Q: The starting design is a nanobody of 124 residues, numbered here straight along the chain rather than by an antibody scheme. It is aimed at a VRR-NUC domain-containing protein from Enterococcus, and the sequence shown may be one domain of that protein.
Target sequence: MILEKDVESYFKKQIEKKGAWCPKWESPGTRGVPDRLVFLPEGRITVVEMKRPKGGVVSKSQKKIAEKLRDLGHSVWHCYSKEEADWLINTFEEMGWLQ
Starting design: QVQLVESGGGLVQAGDSLRLACAASGITSSIEEMGWFRQAPGKEREYIARINVRSGRTYYADSVKGRYTISRDNAKNTAYLQMNSLKPEDTANYYCAAIALTDTGGRYYQKLYWGQGTQVTVSS

This is the structural model for those sequences.
Amino acid sequence: MILEKDVESYFKKQIEKKGAWCPKWESPGTRGVPDRLVFLPEGRITVVEMKRPKGGVVSKSQKKIAEKLRDLGHSVWHCYSKEEADWLINTFEEMGWLQ
Amino acid sequence: QVQLVESGGGLVQAGDSLRLACAASGITSSIEEMGWFRQAPGKEREYIARINVRSGRTYYADSVKGRYTISRDNAKNTAYLQMNSLKPEDTANYYCAAIALTDTGGRYYQKLYWGQGTQVTVSS
Repeated sequence: MILEKDVESYFKKQIEKKGAWCPKWESPGTRGVPDRLVFLPEGRITVVEMKRPKGGVVSKSQKKIAEKLRDLGHSVWHCYSKEEADWLINTFEEMGWLQ
Repeated sequence: QVQLVESGGGLVQAGDSLRLACAASGITSSIEEMGWFRQAPGKEREYIARINVRSGRTYYADSVKGRYTISRDNAKNTAYLQMNSLKPEDTANYYCAAIALTDTGGRYYQKLYWGQGTQVTVSS
């Protein structure tokens, strides 16, 4: 069984190989922040929510934080598997955010 | 689920202006960001401008900053690229792109969509 932490560890490892820095976002007192901050080349920042592959859903508090971030113009990405992690990293490359 | 159609390309003289349009159709409420890429023959695709749909915040590549303006008409689901002071170096195929996010049963799906491109040729 693949756990959320397995997906998270894989994403972090793969994107940091591409020159990003992917620290965990810890926010005591604020419920529902995305799991990972992603600092990309050229001063770009985005965030990624990790979910377990089977039965993973975005909670109400996570949706509320995501909407707040989107209203401020930030993308909030969701990643449910190692395959989706690969897809997301490739999407960042296609958008010119990596390499 | 999202289709993008570019228009407005053509042949112009150096120093001219041109306005590109990218009309989105399908599930356009899922679009989070729209942008423009260009690709000249033998060169890599270059991300030149993008606009966040909710905030209207824009980003530009240094190669076009100050000359190009991206905007969006939310009612028409259309992004525009105003290109001023065109140079022969701006000759390229211009592609619209969109990032979409859908929610199905609490699971989010994200996808990058591409248009077919419109050619811009700037003669000296």
How does it sit before anything is changed?

A: Structures and binding effects alike are computed from a model here, not measured. In the modelled complex, CDR3 covers the most ground. The binder's Ile99 lies against the target's Trp77 and Met95, its Gln110 touches Trp77 and Trp87, and its Tyr108 rests on Val58, Lys63 and His78. The binder's Arg107 forms a salt bridge with the target's Glu84. In CDR1, Glu32 pairs with the target's Arg70. In CDR2, Arg54 pairs with the target's Glu67 and Asp71, and Asn52 hydrogen-bonds to the backbone of Gly73. The target thus offers a mix of aromatic, greasy and charged surface.

Q: The first design makes three mutations in CDR3: leucine in place of Ile99, proline in place of Tyr108 and tyrosine in place of Gln110. How does it fare?

A: It is predicted to bind better than the parent, so all three mutations are carried forward. Leu99 keeps the contacts of Ile99 with the target's Trp77 and Met95. Pro108 still touches Val58 and His78 but gives up Lys63 and a backbone hydrogen bond to Tyr80. Tyr110 lets go of Trp87 and lies along Ser75, Val76 and Trp77, while its side chain hydrogen-bonds to Arg70 and to the backbone of Val76. An aromatic side chain that can also hydrogen-bond probably suits this mixed patch, though the three mutations can't be credited separately. The binder's Leu101 now also rests on the target's Arg70.

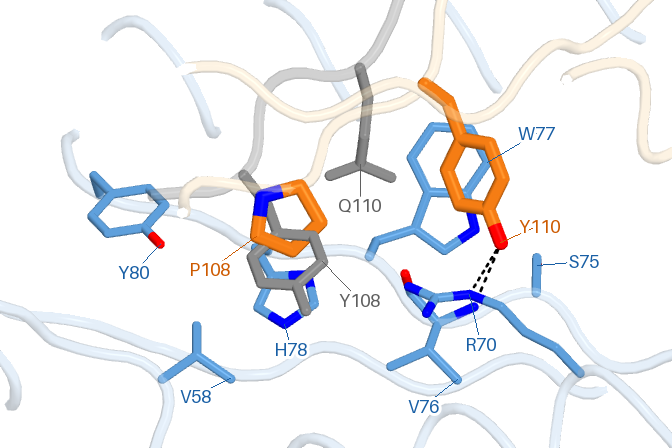
Tyrosine in place of Gln110 and proline in place of Tyr108, with the old side chains gray, the new ones orange and the target's Val58, Arg70, Ser75, Val76, Trp77, His78 and Tyr80 blue. Here and below, any dashes link polar atoms that lie close in one sampled model; the text follows the consensus of the predictions, so the two can differ.

Q: Next, valine in place of Asn52 in CDR2, together with tryptophan in place of Leu101 in CDR3?

A: This design is predicted to bind far worse, and the parent stays. In the parent, the side chain of Asn52 hydrogen-bonds to the backbone of the target's Gly73, and Leu101 lies against the target's Arg70. The variant's modelled pose is too uncertain to say what replaces those contacts. Valine has no polar group with which to make the asparagine's hydrogen bond, which may be part of the problem, but the two mutations are not separated.

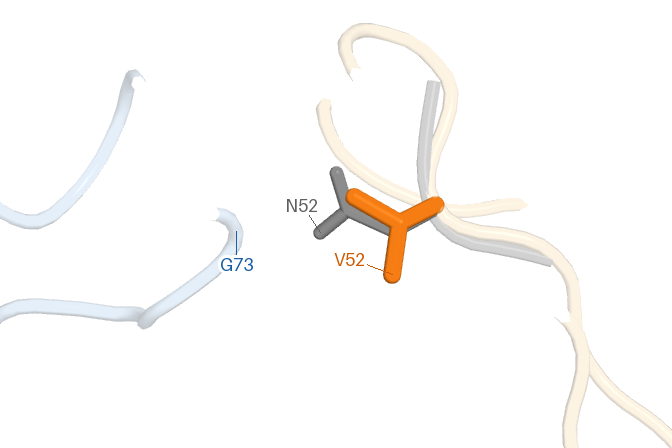
Valine in place of Asn52, laid onto the earlier design's pose, with the target's Gly73.

Q: What about position 101 alone, with glutamate in place of Leu101?

A: The prediction is again far worse binding, so leucine remains. Leu101 sits against the target's Arg70, and an acid beside an arginine might look attractive on paper. No dependable pose emerges for the variant, however, and the contacts do not explain the loss.

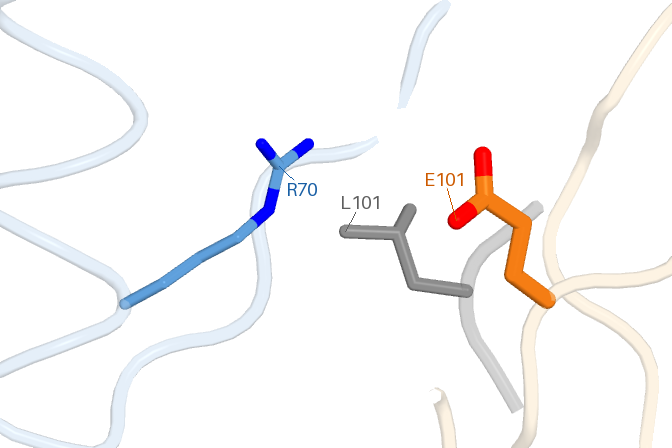
Glutamate in place of Leu101, laid onto the earlier design's pose, with the target's Arg70.

Q: Two more in CDR3: valine in place of Thr102 and phenylalanine in place of Leu112?

A: Together they are predicted to bind better, and both join the parent. Residue 102 has no lasting contact with the target before or after. Leu112 touches the target's Met95, whereas Phe112 lies against Trp87 and Thr91. A larger, aromatic side chain probably suits the neighborhood of a tryptophan, although the pair was only tried together. Elsewhere, the binder's Arg45 gains a salt bridge with the target's Glu94, while Asn52 loses its contacts with Gly73.

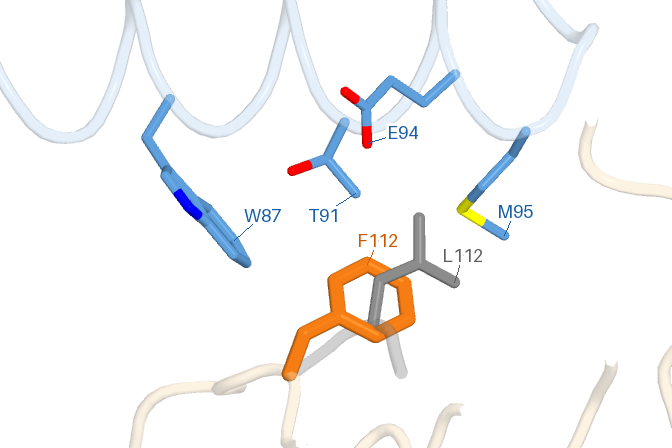
Phenylalanine in place of Leu112, with the target's Trp87, Thr91, Glu94 and Met95.

Q: Now a single mutation in CDR1, aspartate in place of Glu32?

A: It is predicted to bind far better, and aspartate is carried forward. In the parent of this round, Glu32 has only a loose contact with the target's Arg70. Asp32 forms a salt bridge with that arginine and a hydrogen bond to Ser75. Both side chains are acidic, so the smaller size of aspartate is the likelier reason. There are knock-on changes too. The backbone of the binder's Ser30 now hydrogen-bonds to Arg70, and Asn52 regains Gly73, while Arg54 loses its salt bridges to Glu67 and Asp71 and Tyr110 its hydrogen bond to Arg70.

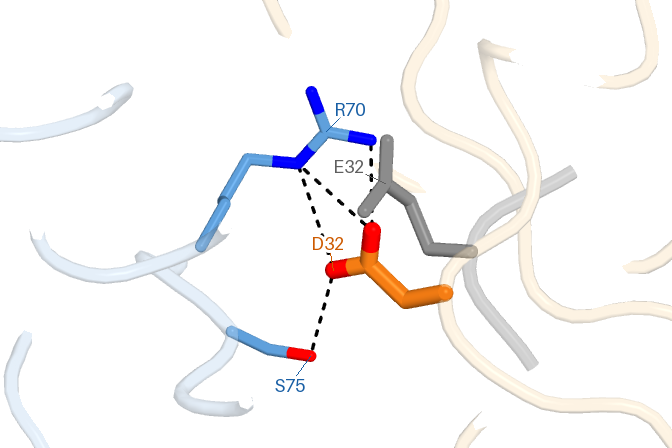
Aspartate in place of Glu32, with the target's Arg70 and Ser75.

Q: In CDR2, serine in place of Asn52 along with arginine in place of Tyr59?

A: The pair is predicted to bind far worse, and neither is kept. Asn52 holds the backbone of the target's Gly73 through its side chain; Ser52 has only a faint contact there. Tyr59 rests on the target's Met95 and Gly96, but Arg59 ends up near Arg44, another positive charge. Repulsion between the two arginines is a plausible cause, yet this design cannot say how much the serine matters.

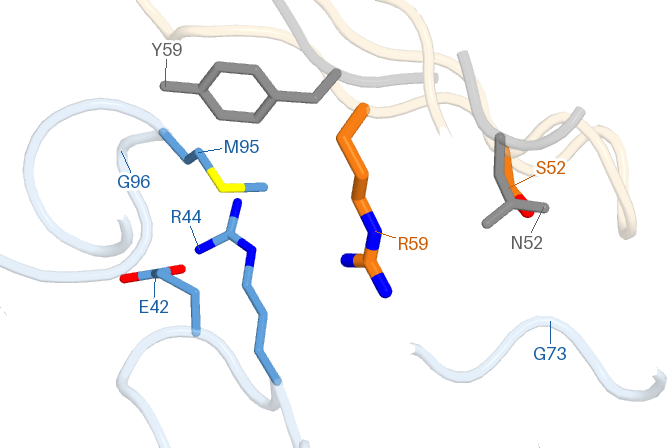
Arginine in place of Tyr59 and serine in place of Asn52, with the target's Glu42, Arg44, Gly73, Met95 and Gly96.

Q: Then arginine in place of Tyr59 on its own, with Asn52 left alone?

A: Even alone, it is predicted to bind far worse than the parent, which is unchanged. The tyrosine's contacts with the target's Met95 and Gly96 disappear, and Arg59 again lies close to the target's Arg44. Trading an aromatic contact for a clash of like charges probably accounts for much of the drop. The binder's Tyr110 also loses the target's Trp87.

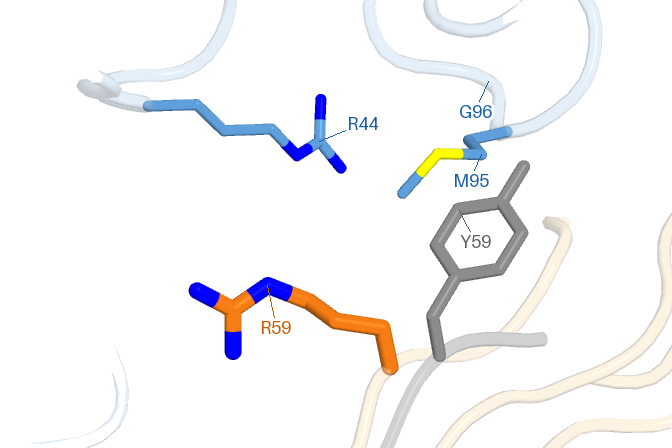
Arginine in place of Tyr59, with the target's Arg44, Met95 and Gly96.

Q: Back in CDR3, tyrosine in place of Arg107 and phenylalanine in place of Tyr110?

A: Predicted binding is far worse, and the nanobody settles in a different pose. In the parent, the side chain of Arg107 hydrogen-bonds to the backbone of the target's Pro53 and Gly56 and lies against Gly56, Val57 and Tyr80. Tyr107 touches Lys63 instead. Phe110 still meets Ser75 and Trp77 but loses Trp87, and without a hydroxyl it cannot make the side-chain hydrogen bond to the backbone of Val76. Lost polar contacts may contribute, but the shifted pose and the paired mutations blur the cause.

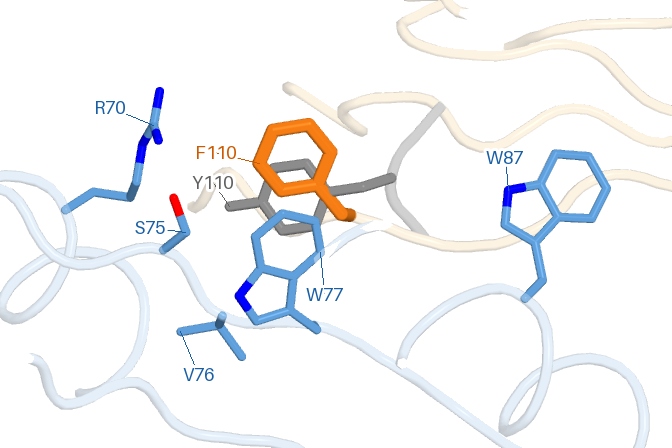
Phenylalanine in place of Tyr110, with the target's Arg70, Ser75, Val76, Trp77 and Trp87.

Q: And leucine in place of Tyr110, by itself?

A: Here too the design is predicted to bind far worse, so Tyr110 stays. The tyrosine spans the target's Ser75, Val76, Trp77 and Trp87 and hydrogen-bonds to the backbone of Val76. Leu110 keeps only Trp77. Being smaller, neither aromatic nor polar, it probably cannot replace what the tyrosine does. The binder's Arg54 regains salt bridges with the target's Glu67 and Asp71, but they evidently do not make up for the loss in the prediction.

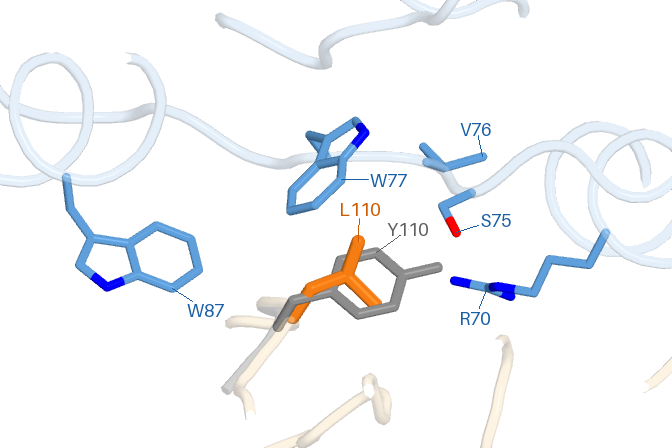
Leucine in place of Tyr110, with the target's Arg70, Ser75, Val76, Trp77 and Trp87.

Q: In CDR1, tyrosine in place of Ser30 and tyrosine in place of Asp32?

A: This double mutation is predicted to bind far worse and is dropped. In the parent, the backbone of Ser30 hydrogen-bonds to the target's Arg70, and Asp32 forms a salt bridge with the same arginine and a hydrogen bond to Ser75. The variant's pose cannot be trusted, so its new contacts are unknown. Losing the negative charge opposite Arg70 is a likely factor, though the change at position 30 was made at the same time.

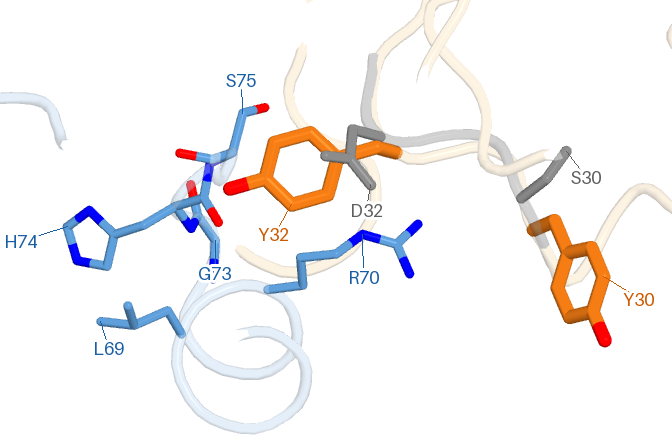
Tyrosine in place of Asp32 and of Ser30, laid onto the earlier design's pose, with the target's Leu69, Arg70, Gly73, His74 and Ser75.

Q: For CDR2, asparagine in place of Arg54 with valine in place of Tyr59?

A: Far worse binding is predicted, and the parent holds. Its Arg54 lies against the target's Arg70 and Asp71, despite sharing a charge with Arg70, and its Tyr59 covers Met95 and Gly96. The model gives no reliable arrangement for the variant. Both replacements are smaller, so lost contact surface is a reasonable guess, but the two effects cannot be told apart.

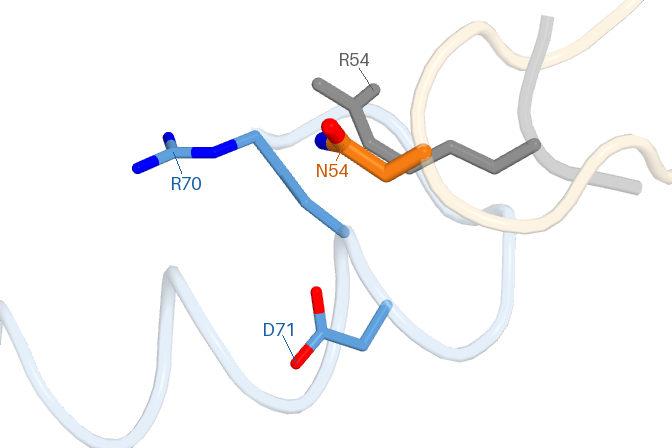
Asparagine in place of Arg54, with the target's Arg70 and Asp71.

Q: Three in CDR3 at once: phenylalanine in place of Leu101, asparagine in place of Arg107 and leucine in place of Tyr110?

A: The trio is predicted to bind far worse, and none is kept. Leucine in place of Tyr110 is already predicted to be very costly alone, so it could account for much of this result. The parent's Arg107 also reaches the backbone of the target's Pro53 and Gly56, and its Leu101 touches Arg70. With no settled pose for the variant, the shares of the other two mutations remain unknown.

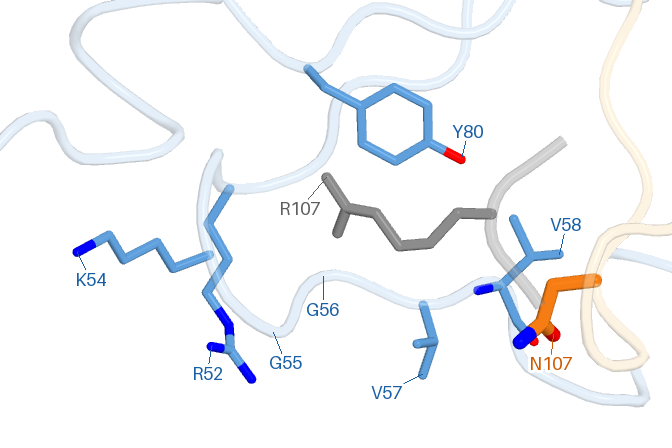
Asparagine in place of Arg107, laid onto the earlier design's pose, with the target's Arg52, Lys54, Gly55, Gly56, Val57, Val58 and Tyr80.

Q: What does glutamate in place of Phe112 do?

A: It is predicted to bind far worse, so the phenylalanine stays. Phe112 lies against the target's Trp87 and Thr91. A charged, non-aromatic side chain is probably a poor substitute beside that tryptophan, though the variant's pose is too unsure to show where the glutamate goes.

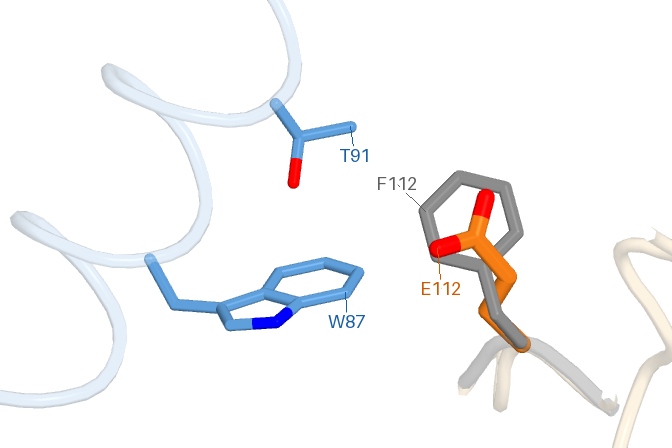
Glutamate in place of Phe112, laid onto the earlier design's pose, with the target's Trp87 and Thr91.

Q: Position 101 again, this time tyrosine in place of Leu101?

A: Predicted binding is about the same, and the parent keeps its leucine. Tyr101 still rests on the target's Arg70 and adds His78. Against that, the backbone hydrogen bond from Ser30 to Arg70, the hydrogen bond from Asp32 to Ser75 and the contact between Arg54 and Arg70 all vanish. The gains and losses may roughly cancel.

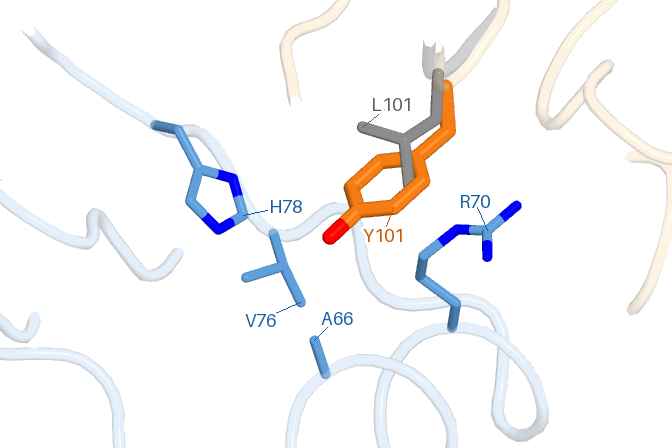
Tyrosine in place of Leu101, with the target's Ala66, Arg70, Val76 and His78.

Q: How about isoleucine in place of both Tyr59 and Arg107?

A: The design is predicted to bind far worse, in a changed pose, and both mutations are discarded. Ile59 touches the target's Glu94 rather than Met95 and Gly96. Ile107 meets Val58 and Lys63, where Arg107 had hydrogen-bonded to the backbone of Pro53 and Gly56. Isoleucine cannot make those side-chain hydrogen bonds, which may matter, but the new pose and the pairing leave the blame unassigned.

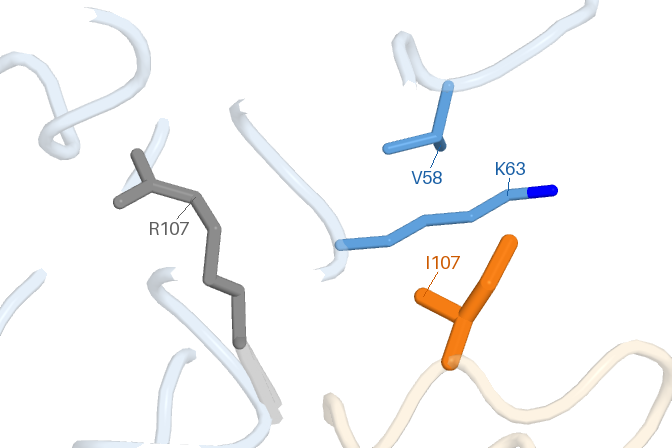
Isoleucine in place of Arg107, with the old binder laid onto the new pose and the target's Val58 and Lys63.

Q: And in CDR1, aspartate in place of Ser30 with tyrosine in place of Glu33?

A: No real change in binding is predicted, so the parent is retained. Asp30 keeps the hydrogen bond to the target's Arg70, as it can, because the binder's backbone makes it. Glu33 only grazes the target's Met95, while Tyr33 lies firmly against it, and Leu99 gains that methionine as well. Asn52 loses some contact with Gly73, which may offset the gain.

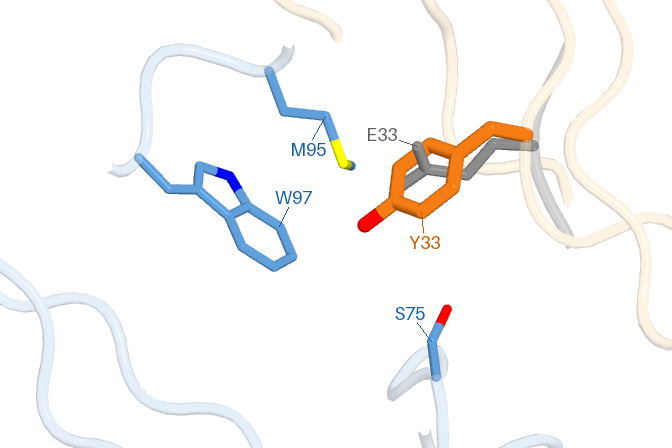
Tyrosine in place of Glu33, with the target's Ser75, Met95 and Trp97.

Q: Which design is the overall best, then?

A: It is the parent that emerged with aspartate in place of Glu32. It also carries leucine in place of Ile99, valine in place of Thr102, proline in place of Tyr108, tyrosine in place of Gln110 and phenylalanine in place of Leu112. It is predicted to bind far better than the starting design, with a confidently modelled interface.
Final design: QVQLVESGGGLVQAGDSLRLACAASGITSSIDEMGWFRQAPGKEREYIARINVRSGRTYYADSVKGRYTISRDNAKNTAYLQMNSLKPEDTANYYCAALALVDTGGRPYYKFYWGQGTQVTVSS

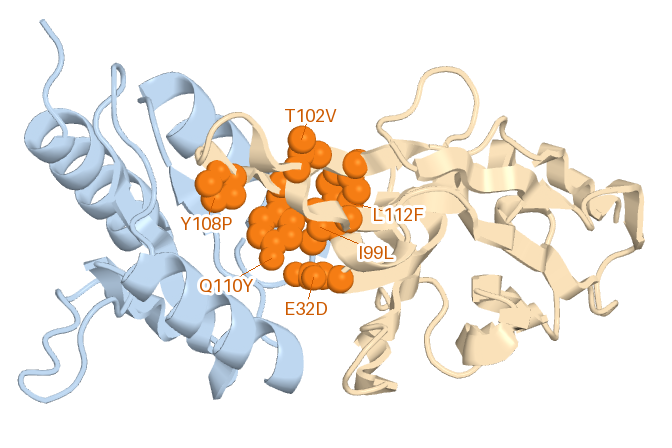
The whole final complex, with the target pale blue, the binder pale orange and the side chains that differ from the start shown as orange spheres.

Q: What does this target want from a binder?

A: The predictions favor a compact acid at position 32, facing the target's Arg70 and Ser75; aspartate does far better than glutamate. At 110 they favor tyrosine, which covers Ser75, Val76, Trp77 and Trp87 and hydrogen-bonds to the backbone of Val76; leucine alone is very costly. At 59 they favor an aromatic side chain on Met95 and Gly96 and warn against arginine, which lands near the target's Arg44. Valine and isoleucine there also came with large losses, but only alongside other mutations.

At 112, phenylalanine suits Trp87 and Thr91, and glutamate is to be avoided. Position 101, by Arg70, accepts leucine or tyrosine but not glutamate; tryptophan and phenylalanine were tested only in company.

Some lessons stay tentative. Keeping Asn52 for the backbone of Gly73, and Arg107 for that of Pro53 and Gly56, looks prudent, since every design that changed either is predicted to bind far worse, yet neither was ever changed alone. The same doubt covers Arg54. Leu99, Val102 and Pro108 arrived in winning combinations, so their own worth is unknown. Positions 30 and 33 tolerate aspartate and tyrosine together, with no predicted gain.